Substitutions in a nanobody directed at a Zymomonas DUF2093 protein

The starting design is a nanobody (VHH) modelled against a DUF2093 domain-containing protein from Zymomonas. All structures and changes in binding described here are computed predictions, not laboratory measurements.

Target: MLIPGFKKDQPAKVEYFDGHFRLLSRGSHVICAISGKSIDLDSLHYWSVEKQEPYASAYEAEIAYSREQEAKKDNA

Starting design: QVQLQESGGGLVQAGGSLRLSCAASEHTYRISVLGWFRQAPGKEREFVAAIFTVGGNTYYADSVKGRFTISRDNAKRTQYLQMSSLKPEDTAVYYCAAAESAAYWRSGDGYGYWGQGTQVTVSS

Folding the sequences together gives this model.
């Protein structure tokens, strides 16, 4: 139900698992943690379970992975 | 232990311009979004502008779109907010911020690094 003057384009809150995800709030999209791109839930295919964050494509997922590998070196 | 330092605030007449700068104490390759927020006395802090380090996209609050421009210079570890056509309603303390995750870039919830703020006062 839409209310006049209501701001409606908030991203969904999502919990990520290996192989699937679960909505925790209403929404049709999430925001890529790397690029800020909007990702329709129907098109969401890349995410990190460990960081609980989504990625718009394999490109952003690879950036996230590389950053985590660099972070592990900085902590060694 | 990244520290952010704003500069460039001050008093300016309506219709004028200012450029705010935000320098980072060290480079961090994990930053996905750089942002500016502002807070006027008695009001909640609000989003002003953001620039994304991957892809370079920029976004602005409706109230500043067309008047403000965010940019960055990675070599200098500095981001900028160019403010033009300033209005008394723009009077606020302006904060720069940086976040590793862009997921909540508009609300400020995901920003882990904040400057101390710089005052901008626009007189009529």
């Amino acid at each position: 139900m839409l209310i006049p003057g209501f701001k409606k384009d908030q991203p969904a809150k999502v919990e990520y698992f290996d192989g699937h995800f679960r909505l925790l709030s209403r929404g049709s999209h999430v925001i890529c943690a790397i690029s800020g791109k909007s990702i329709d839930l129907d098109s969401l295919h890349y995410w990190s379970v460990e960081k609980q964050e989504p990625y718009a494509s394999a490109y952003e997922a690879e950036i996230a992975y590389s950053r985590e590998q660099e972070a592990k070196k900085d902590n060694a | 232990q990244v520290q952010l330092q704003e500069s460039g605030g001050g008093l300016v007449q309506a219709g004028g311009s200012l450029r705010l700068s935000c320098a980072a104490s060290e480079h961090t390759y994990r930053i996905s979004v750089l942002g500016w927020f502002r807070q006027a006395p008695g009001k909640e802090r609000e989003f002003v502008a953001a620039i994304f380090t991957v892809g370079g996209n920029t976004y602005y609050a409706d109230s500043v779109k067309g008047r403000f421009t965010i940019s960055r210079d990675n070599a200098k570890r500095t981001q900028y907010l160019q403010m033009s056509s300033l209005k008394p309603e723009d009077t606020a303390v302006y904060y720069c911020a940086a976040a590793e995750s862009a997921a909540y870039w508009r609300s400020g919830d995901g920003y882990g690094y904040w400057g101390q703020g710089t005052q901008v006062t626009v007189s009529s």

Residues are numbered sequentially along each chain, not by an antibody scheme. The nanobody sits across a target loop, Ala33 to Ser35, and a nearby helix. In CDR1, Tyr29 hydrogen-bonds to the helix at Arg67 and Asp74, while Arg30 rests against the target's Arg67 and Ala71 and forms a salt bridge with its Glu68. The binder's Ser32 links helix and loop. In CDR2, Phe52 covers the target's Ser35 and Gly36, and Val54 meets its Ile34 and Ile63. In CDR3, Ala102 makes a backbone-to-backbone hydrogen bond with target Ala33.

Each mutant is made from, and compared with, the best design so far, called the reference.

1. The outcome of changing serine 101 to valine in CDR3 is a large predicted loss of binding. Ser101 only grazes the target's Ala33 and Glu53, yet the mutant cannot be placed reliably on the target. Valine adds bulk and removes a hydroxyl, either of which might disturb the neighbouring backbone bond made by Ala102.

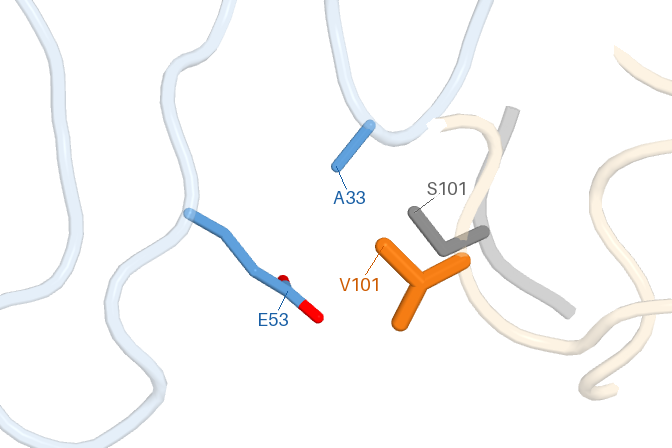
Serine 101 to valine near target Ala33 and Glu53, with the old side chain gray, the new one orange and target residues blue. The close-ups each come from a single predicted structure, whose polar contacts are dashed; the text goes by what most predictions agree on, which may be fewer bonds.

2. Following substitution of serine 101 to tyrosine and tyrosine 104 to phenylalanine, the complex is predicted to be much less stable. The binder's Tyr104 lies at the edge of the interface, brushing target Lys13. No dependable binding mode emerges. A large ring at 101 is a plausible cause, given the first mutant, but the two effects cannot be separated.

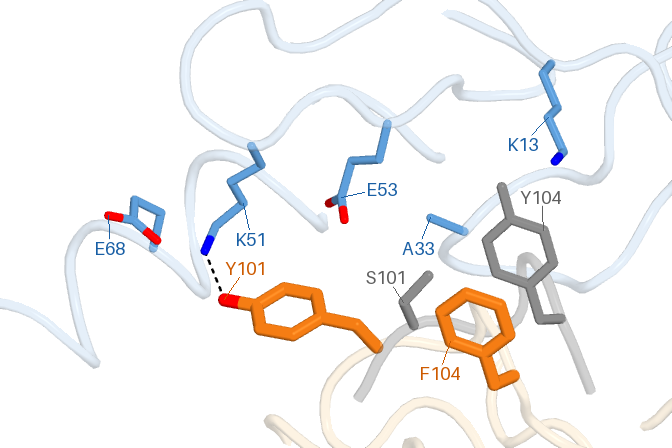
Serine 101 to tyrosine and tyrosine 104 to phenylalanine, with target Lys13, Ala33 and Glu53.

3. Against the target, serine 32 to glycine makes for a worse predicted binder. This CDR1 serine hydrogen-bonds to the target's Ala33 backbone and to its Arg67, and also lies against its Ile34. Glycine has no side chain to tie loop and helix together, which probably explains why the mutant's position becomes uncertain.

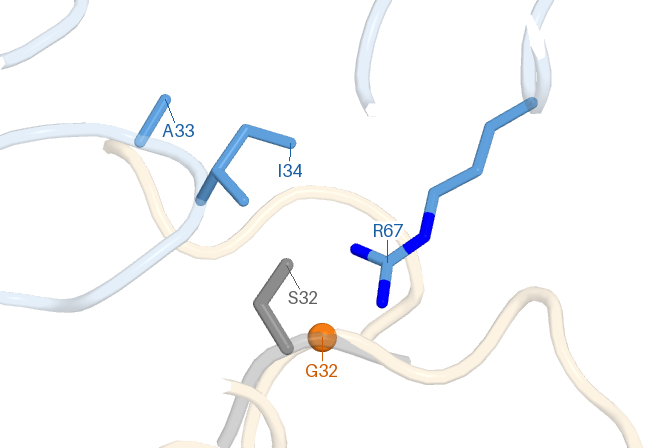
Serine 32 to glycine, with target Ala33, Ile34 and Arg67.

4. The outcome of arginine 30 to asparagine together with valine 54 to glutamine is a computed loss of binding, with no well-defined complex. Asparagine cannot reproduce the salt bridge to target Glu68, and glutamine brings a polar amide to the hydrophobic surface of target Ile34 and Ile63. Either could be responsible.

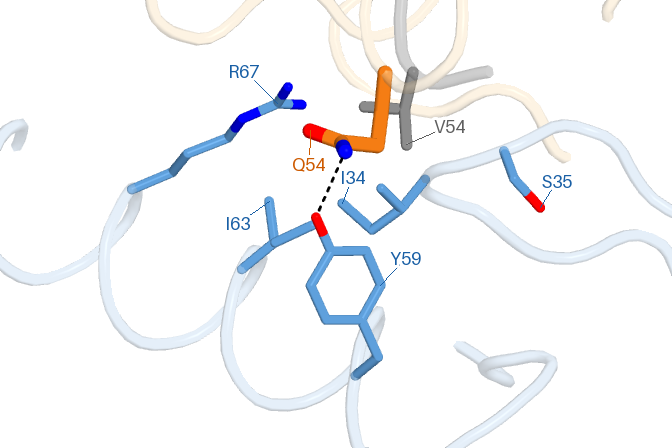
Valine 54 to glutamine, with target Ile34, Ser35, Tyr59, Ile63 and Arg67.

5. Following arginine 30 to lysine and serine 32 to aspartate, the modelled complex is far less stable, and its geometry is unresolved. Lysine keeps the charge at 30 but loses the broad guanidinium group. Aspartate might seem a good partner for target Arg67, but it cannot donate a hydrogen bond as serine can and is costly to bury beside target Ile34. Neither substitution is tested alone.

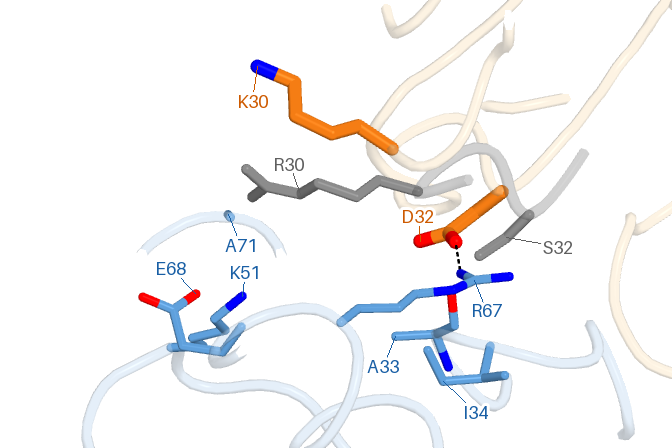
Serine 32 to aspartate and arginine 30 to lysine, with target Ala33, Ile34, Arg67, Glu68 and Ala71.

6. Against the target, glycine 108 to alanine makes for a better predicted binder. Neither residue at this CDR3 position keeps any contact with the target, so the interface does not explain the gain. Alanine allows fewer backbone conformations and may steady the loop. This mutant becomes the reference.

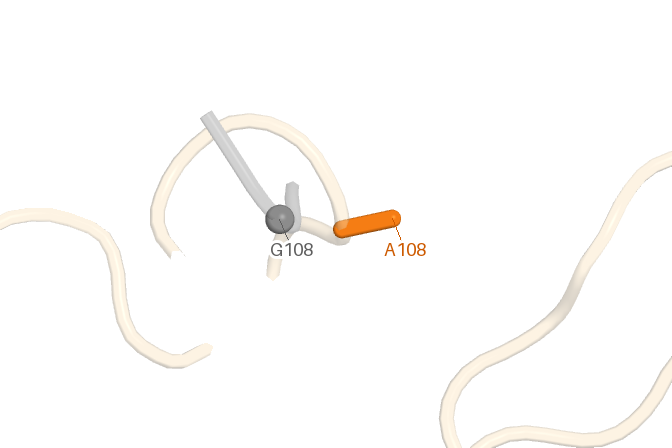
Glycine 108 to alanine, with no target residue near enough to be drawn.

7. The outcome of alanine 103 to valine is a predicted gain in binding. The CDR3 alanine only skims the target's Ile31, Cys32 and Ala33, whereas valine packs against Ala33. Its two extra methyl groups appear to fill space beside this small nonpolar residue. Val103 joins Ala108 in the reference.

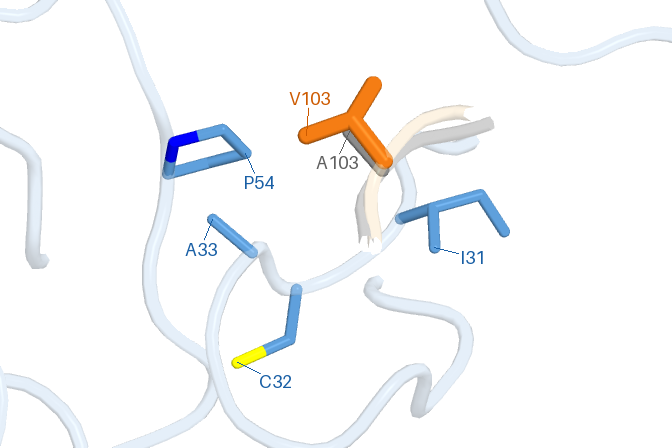
Alanine 103 to valine, with target Ile31, Cys32, Ala33 and Pro54.

8. Following serine 101 to methionine, the complex is computed to be much less stable. The light contacts with target Ala33 and Glu53 give way to an ill-defined arrangement. Methionine is flexible and unbranched, so the branching of valine is unlikely to be the only difficulty at this position.

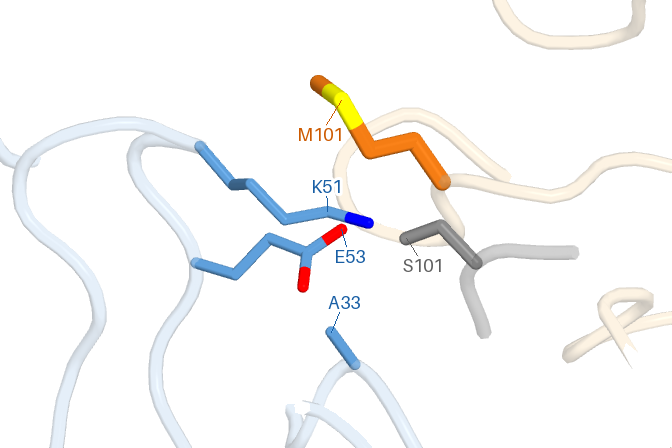
Serine 101 to methionine, with target Ala33, Lys51 and Glu53.

9. Against the target, threonine 53 to tryptophan in CDR2 makes for a worse modelled binder. Threonine lightly touches target Arg67, but the much larger indole finds no lasting partner. Elsewhere, the binder's Ile31 gains a backbone hydrogen bond to target Arg67 and its Val54 reaches target Ser35. These added contacts leave the decline unexplained.

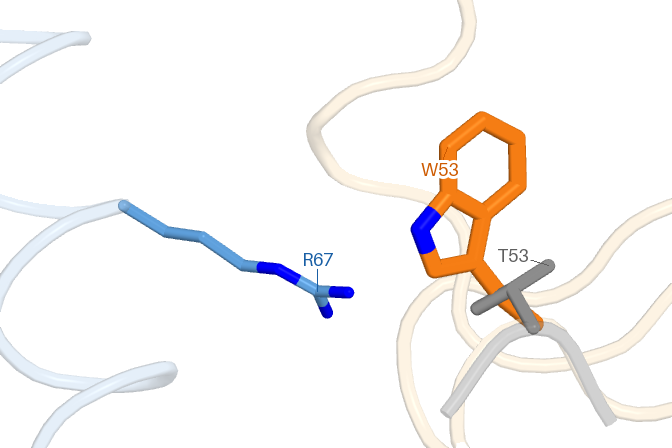
Threonine 53 to tryptophan, with target Arg67.

10. The outcome of serine 101 to glycine combined with alanine 102 to arginine is a large predicted loss of binding. The mutant has no trustworthy placement. Glycine may loosen CDR3, and arginine may be too large for the spot where Ala102 lies against target Ala33 and bonds to its backbone. The pair does not show which matters more.

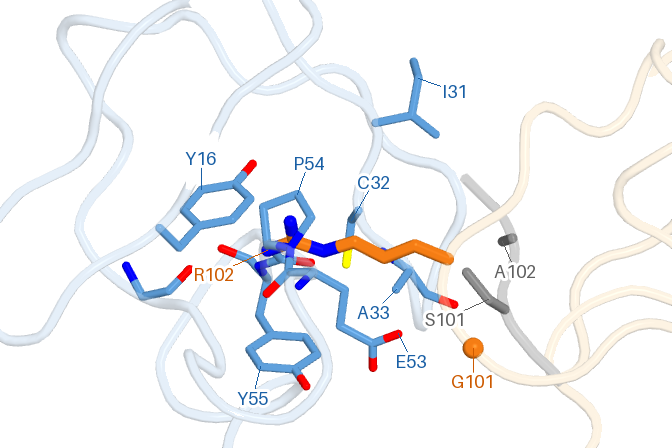
Serine 101 to glycine and alanine 102 to arginine, laid onto the reference pose, with target residues including Ile31, Cys32, Ala33 and Glu53.

11. Following serine 101 to threonine, the complex is predicted to be less stable. Threonine keeps the same faint contacts with target Ala33 and Glu53, and it costs less than the similarly shaped valine did against an earlier reference. Taken together, the mutants at 101 suggest that both a hydroxyl and small size are useful here.

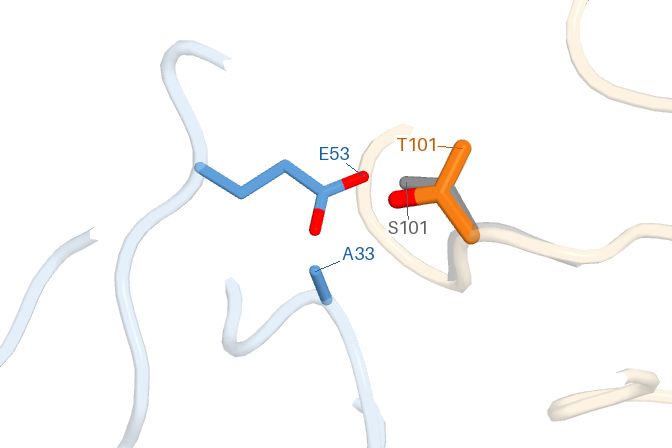
Serine 101 to threonine, with target Ala33 and Glu53.

12. Against the target, valine 54 to lysine makes for a far worse predicted binder, with no settled orientation. Valine fits against the target's Ile34 and Ile63, whereas lysine brings a long, charged side chain to that patch. Along with the glutamine in mutant 4, this suggests a preference for a compact nonpolar residue.

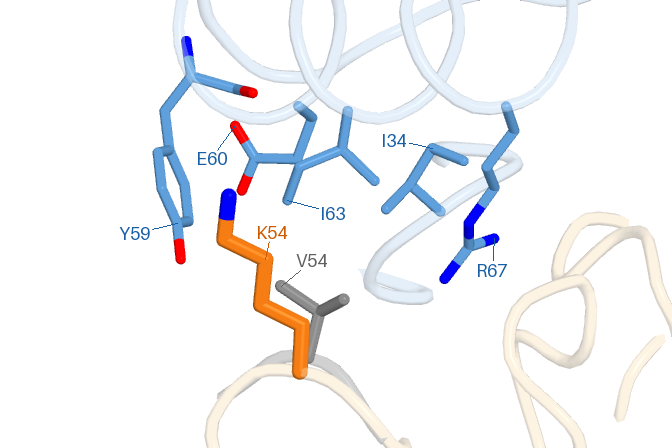
Valine 54 to lysine, laid onto the reference pose, with target Ile34, Tyr59, Glu60, Ile63 and Arg67.

13. The outcome of tyrosine 29 to arginine with alanine 102 to methionine is a computed loss of binding. Arg29 keeps the backbone bond to target Arg67, but trades the tyrosine's packing on target Glu70 and hydrogen bond to target Asp74 for a salt bridge with Glu70. Met102 keeps its backbone bond to target Ala33 but no longer packs there. The binder's Arg30, Phe52 and Asn57 gain contacts with the target's Asp74, Ile34 and Ser35, respectively, while its Ser32 and Val103 both lose their hold on target Ala33. That looser grip may outweigh the gains, though neither substitution can be singled out.

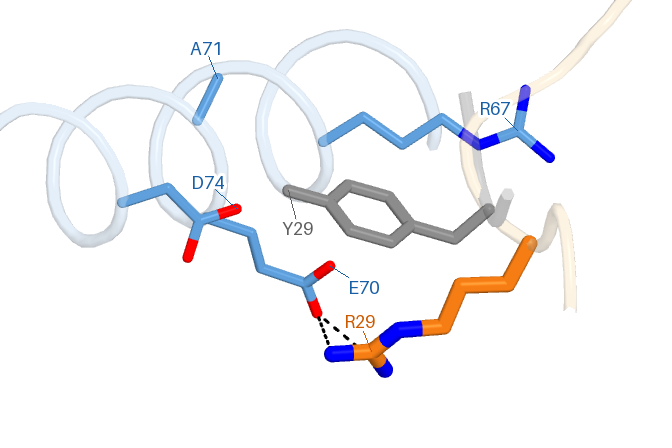
Tyrosine 29 to arginine, with target Arg67, Glu70, Ala71 and Asp74.

14. Following isoleucine 31 to leucine in the binder's CDR1, the modelled complex is about equally stable. Both isomers make only glancing contact with target Arg67, so moving the branch point probably matters little. The reference keeps isoleucine.

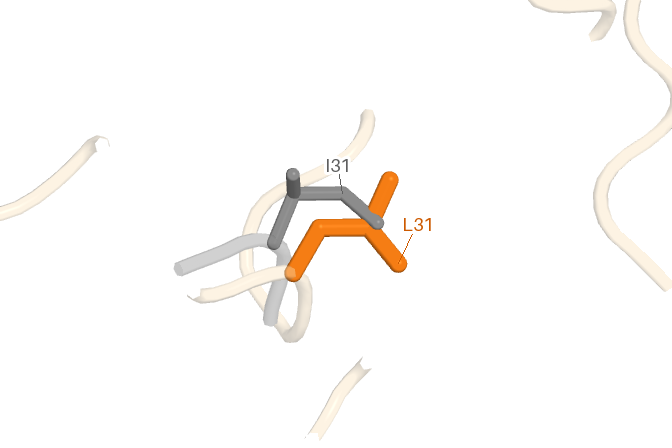
Isoleucine 31 to leucine in the binder, with no target residue near enough to be drawn.

15. Against the target, valine 103 to isoleucine makes for an essentially unchanged predicted binder. Isoleucine still packs against target Ala33 and extends to its Glu53 and Pro54. The wider contact brings no clear benefit, suggesting that valine already supplies the useful bulk. Val103 stays.

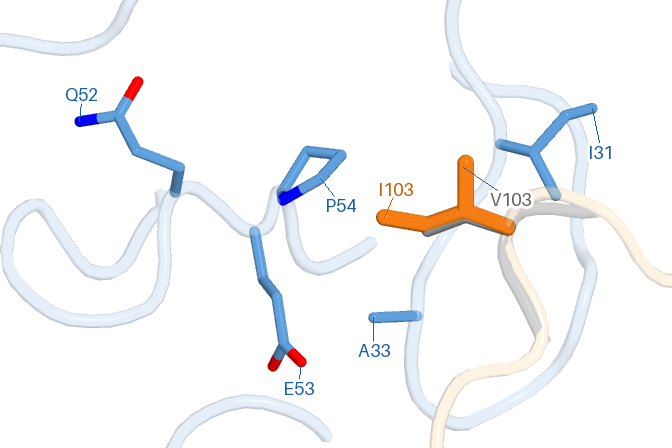
Valine 103 to isoleucine, with target residues including Ala33, Glu53 and Pro54.

16. The outcome of tryptophan 105 to phenylalanine with arginine 106 to valine, both in CDR3, is a predicted gain in binding. Tryptophan only brushes the target's Ile31 and Gly36, whereas the smaller phenyl ring settles against that isoleucine. Neither residue at 106 holds a contact with the target, and the binder's Val54 gains packing on target Ser35. A closer aromatic fit is a reasonable explanation, but an indirect effect of Val106 cannot be excluded. Both substitutions are kept.

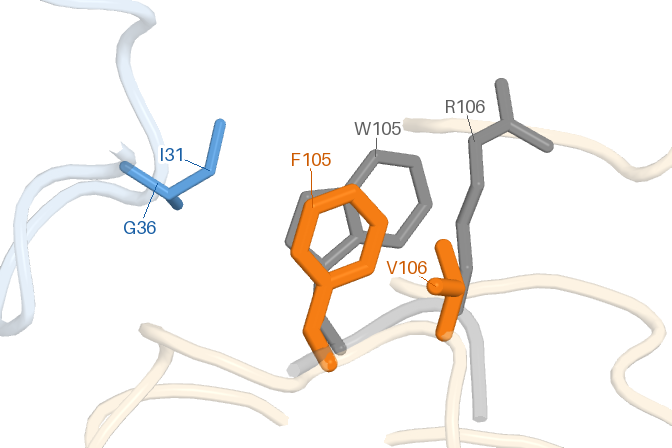
Tryptophan 105 to phenylalanine and arginine 106 to valine, with target Ile31 and Gly36.

Mutant 16 is the best design overall, carrying Val103, Phe105, Val106 and Ala108, all in CDR3. It is predicted to bind far better than the starting design, although confidence in its interface is only moderate.

Final design: QVQLQESGGGLVQAGGSLRLSCAASEHTYRISVLGWFRQAPGKEREFVAAIFTVGGNTYYADSVKGRFTISRDNAKRTQYLQMSSLKPEDTAVYYCAAAESAVYFVSADGYGYWGQGTQVTVSS

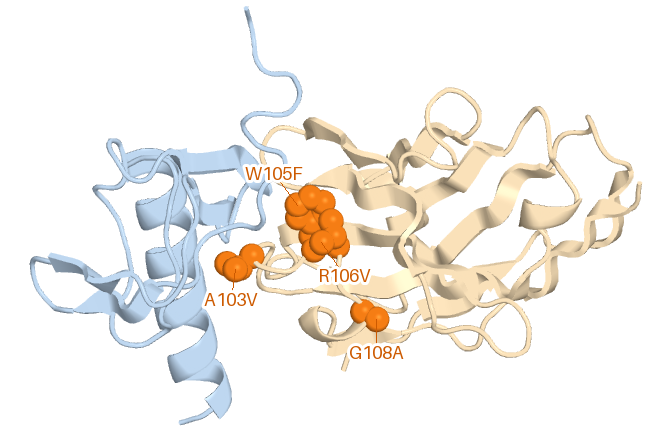
The final complex, with the target pale blue, the binder pale orange and the side chains that differ from the start as orange spheres.

The predictions favor a binder that holds the target's loop at Ala33 to Ser35 and the helix around Arg67 together. On the helix side, they favor keeping Tyr29 to bond with target Arg67 and Asp74, and the small hydroxyl of Ser32 to bridge to the loop. Arg30 is replaced only in double mutants and retains just its packing on target Ala71, so its importance is less certain. Around the loop, close-fitting nonpolar side chains are preferred: Phe52 over target Ser35 and Gly36, Val54 against target Ile34 and Ile63, Ala102 and valine or isoleucine at 103 against target Ala33, and Phe105, alongside Val106, against target Ile31. Away from the interface, serine is favored at 101 despite its slight contact, and alanine over glycine at 108. The models argue against every tested replacement of Ser101, glycine at 32, tryptophan at 53 and lysine at 54. With less certainty, they also discourage aspartate at 32, glutamine at 54 and long side chains at 102.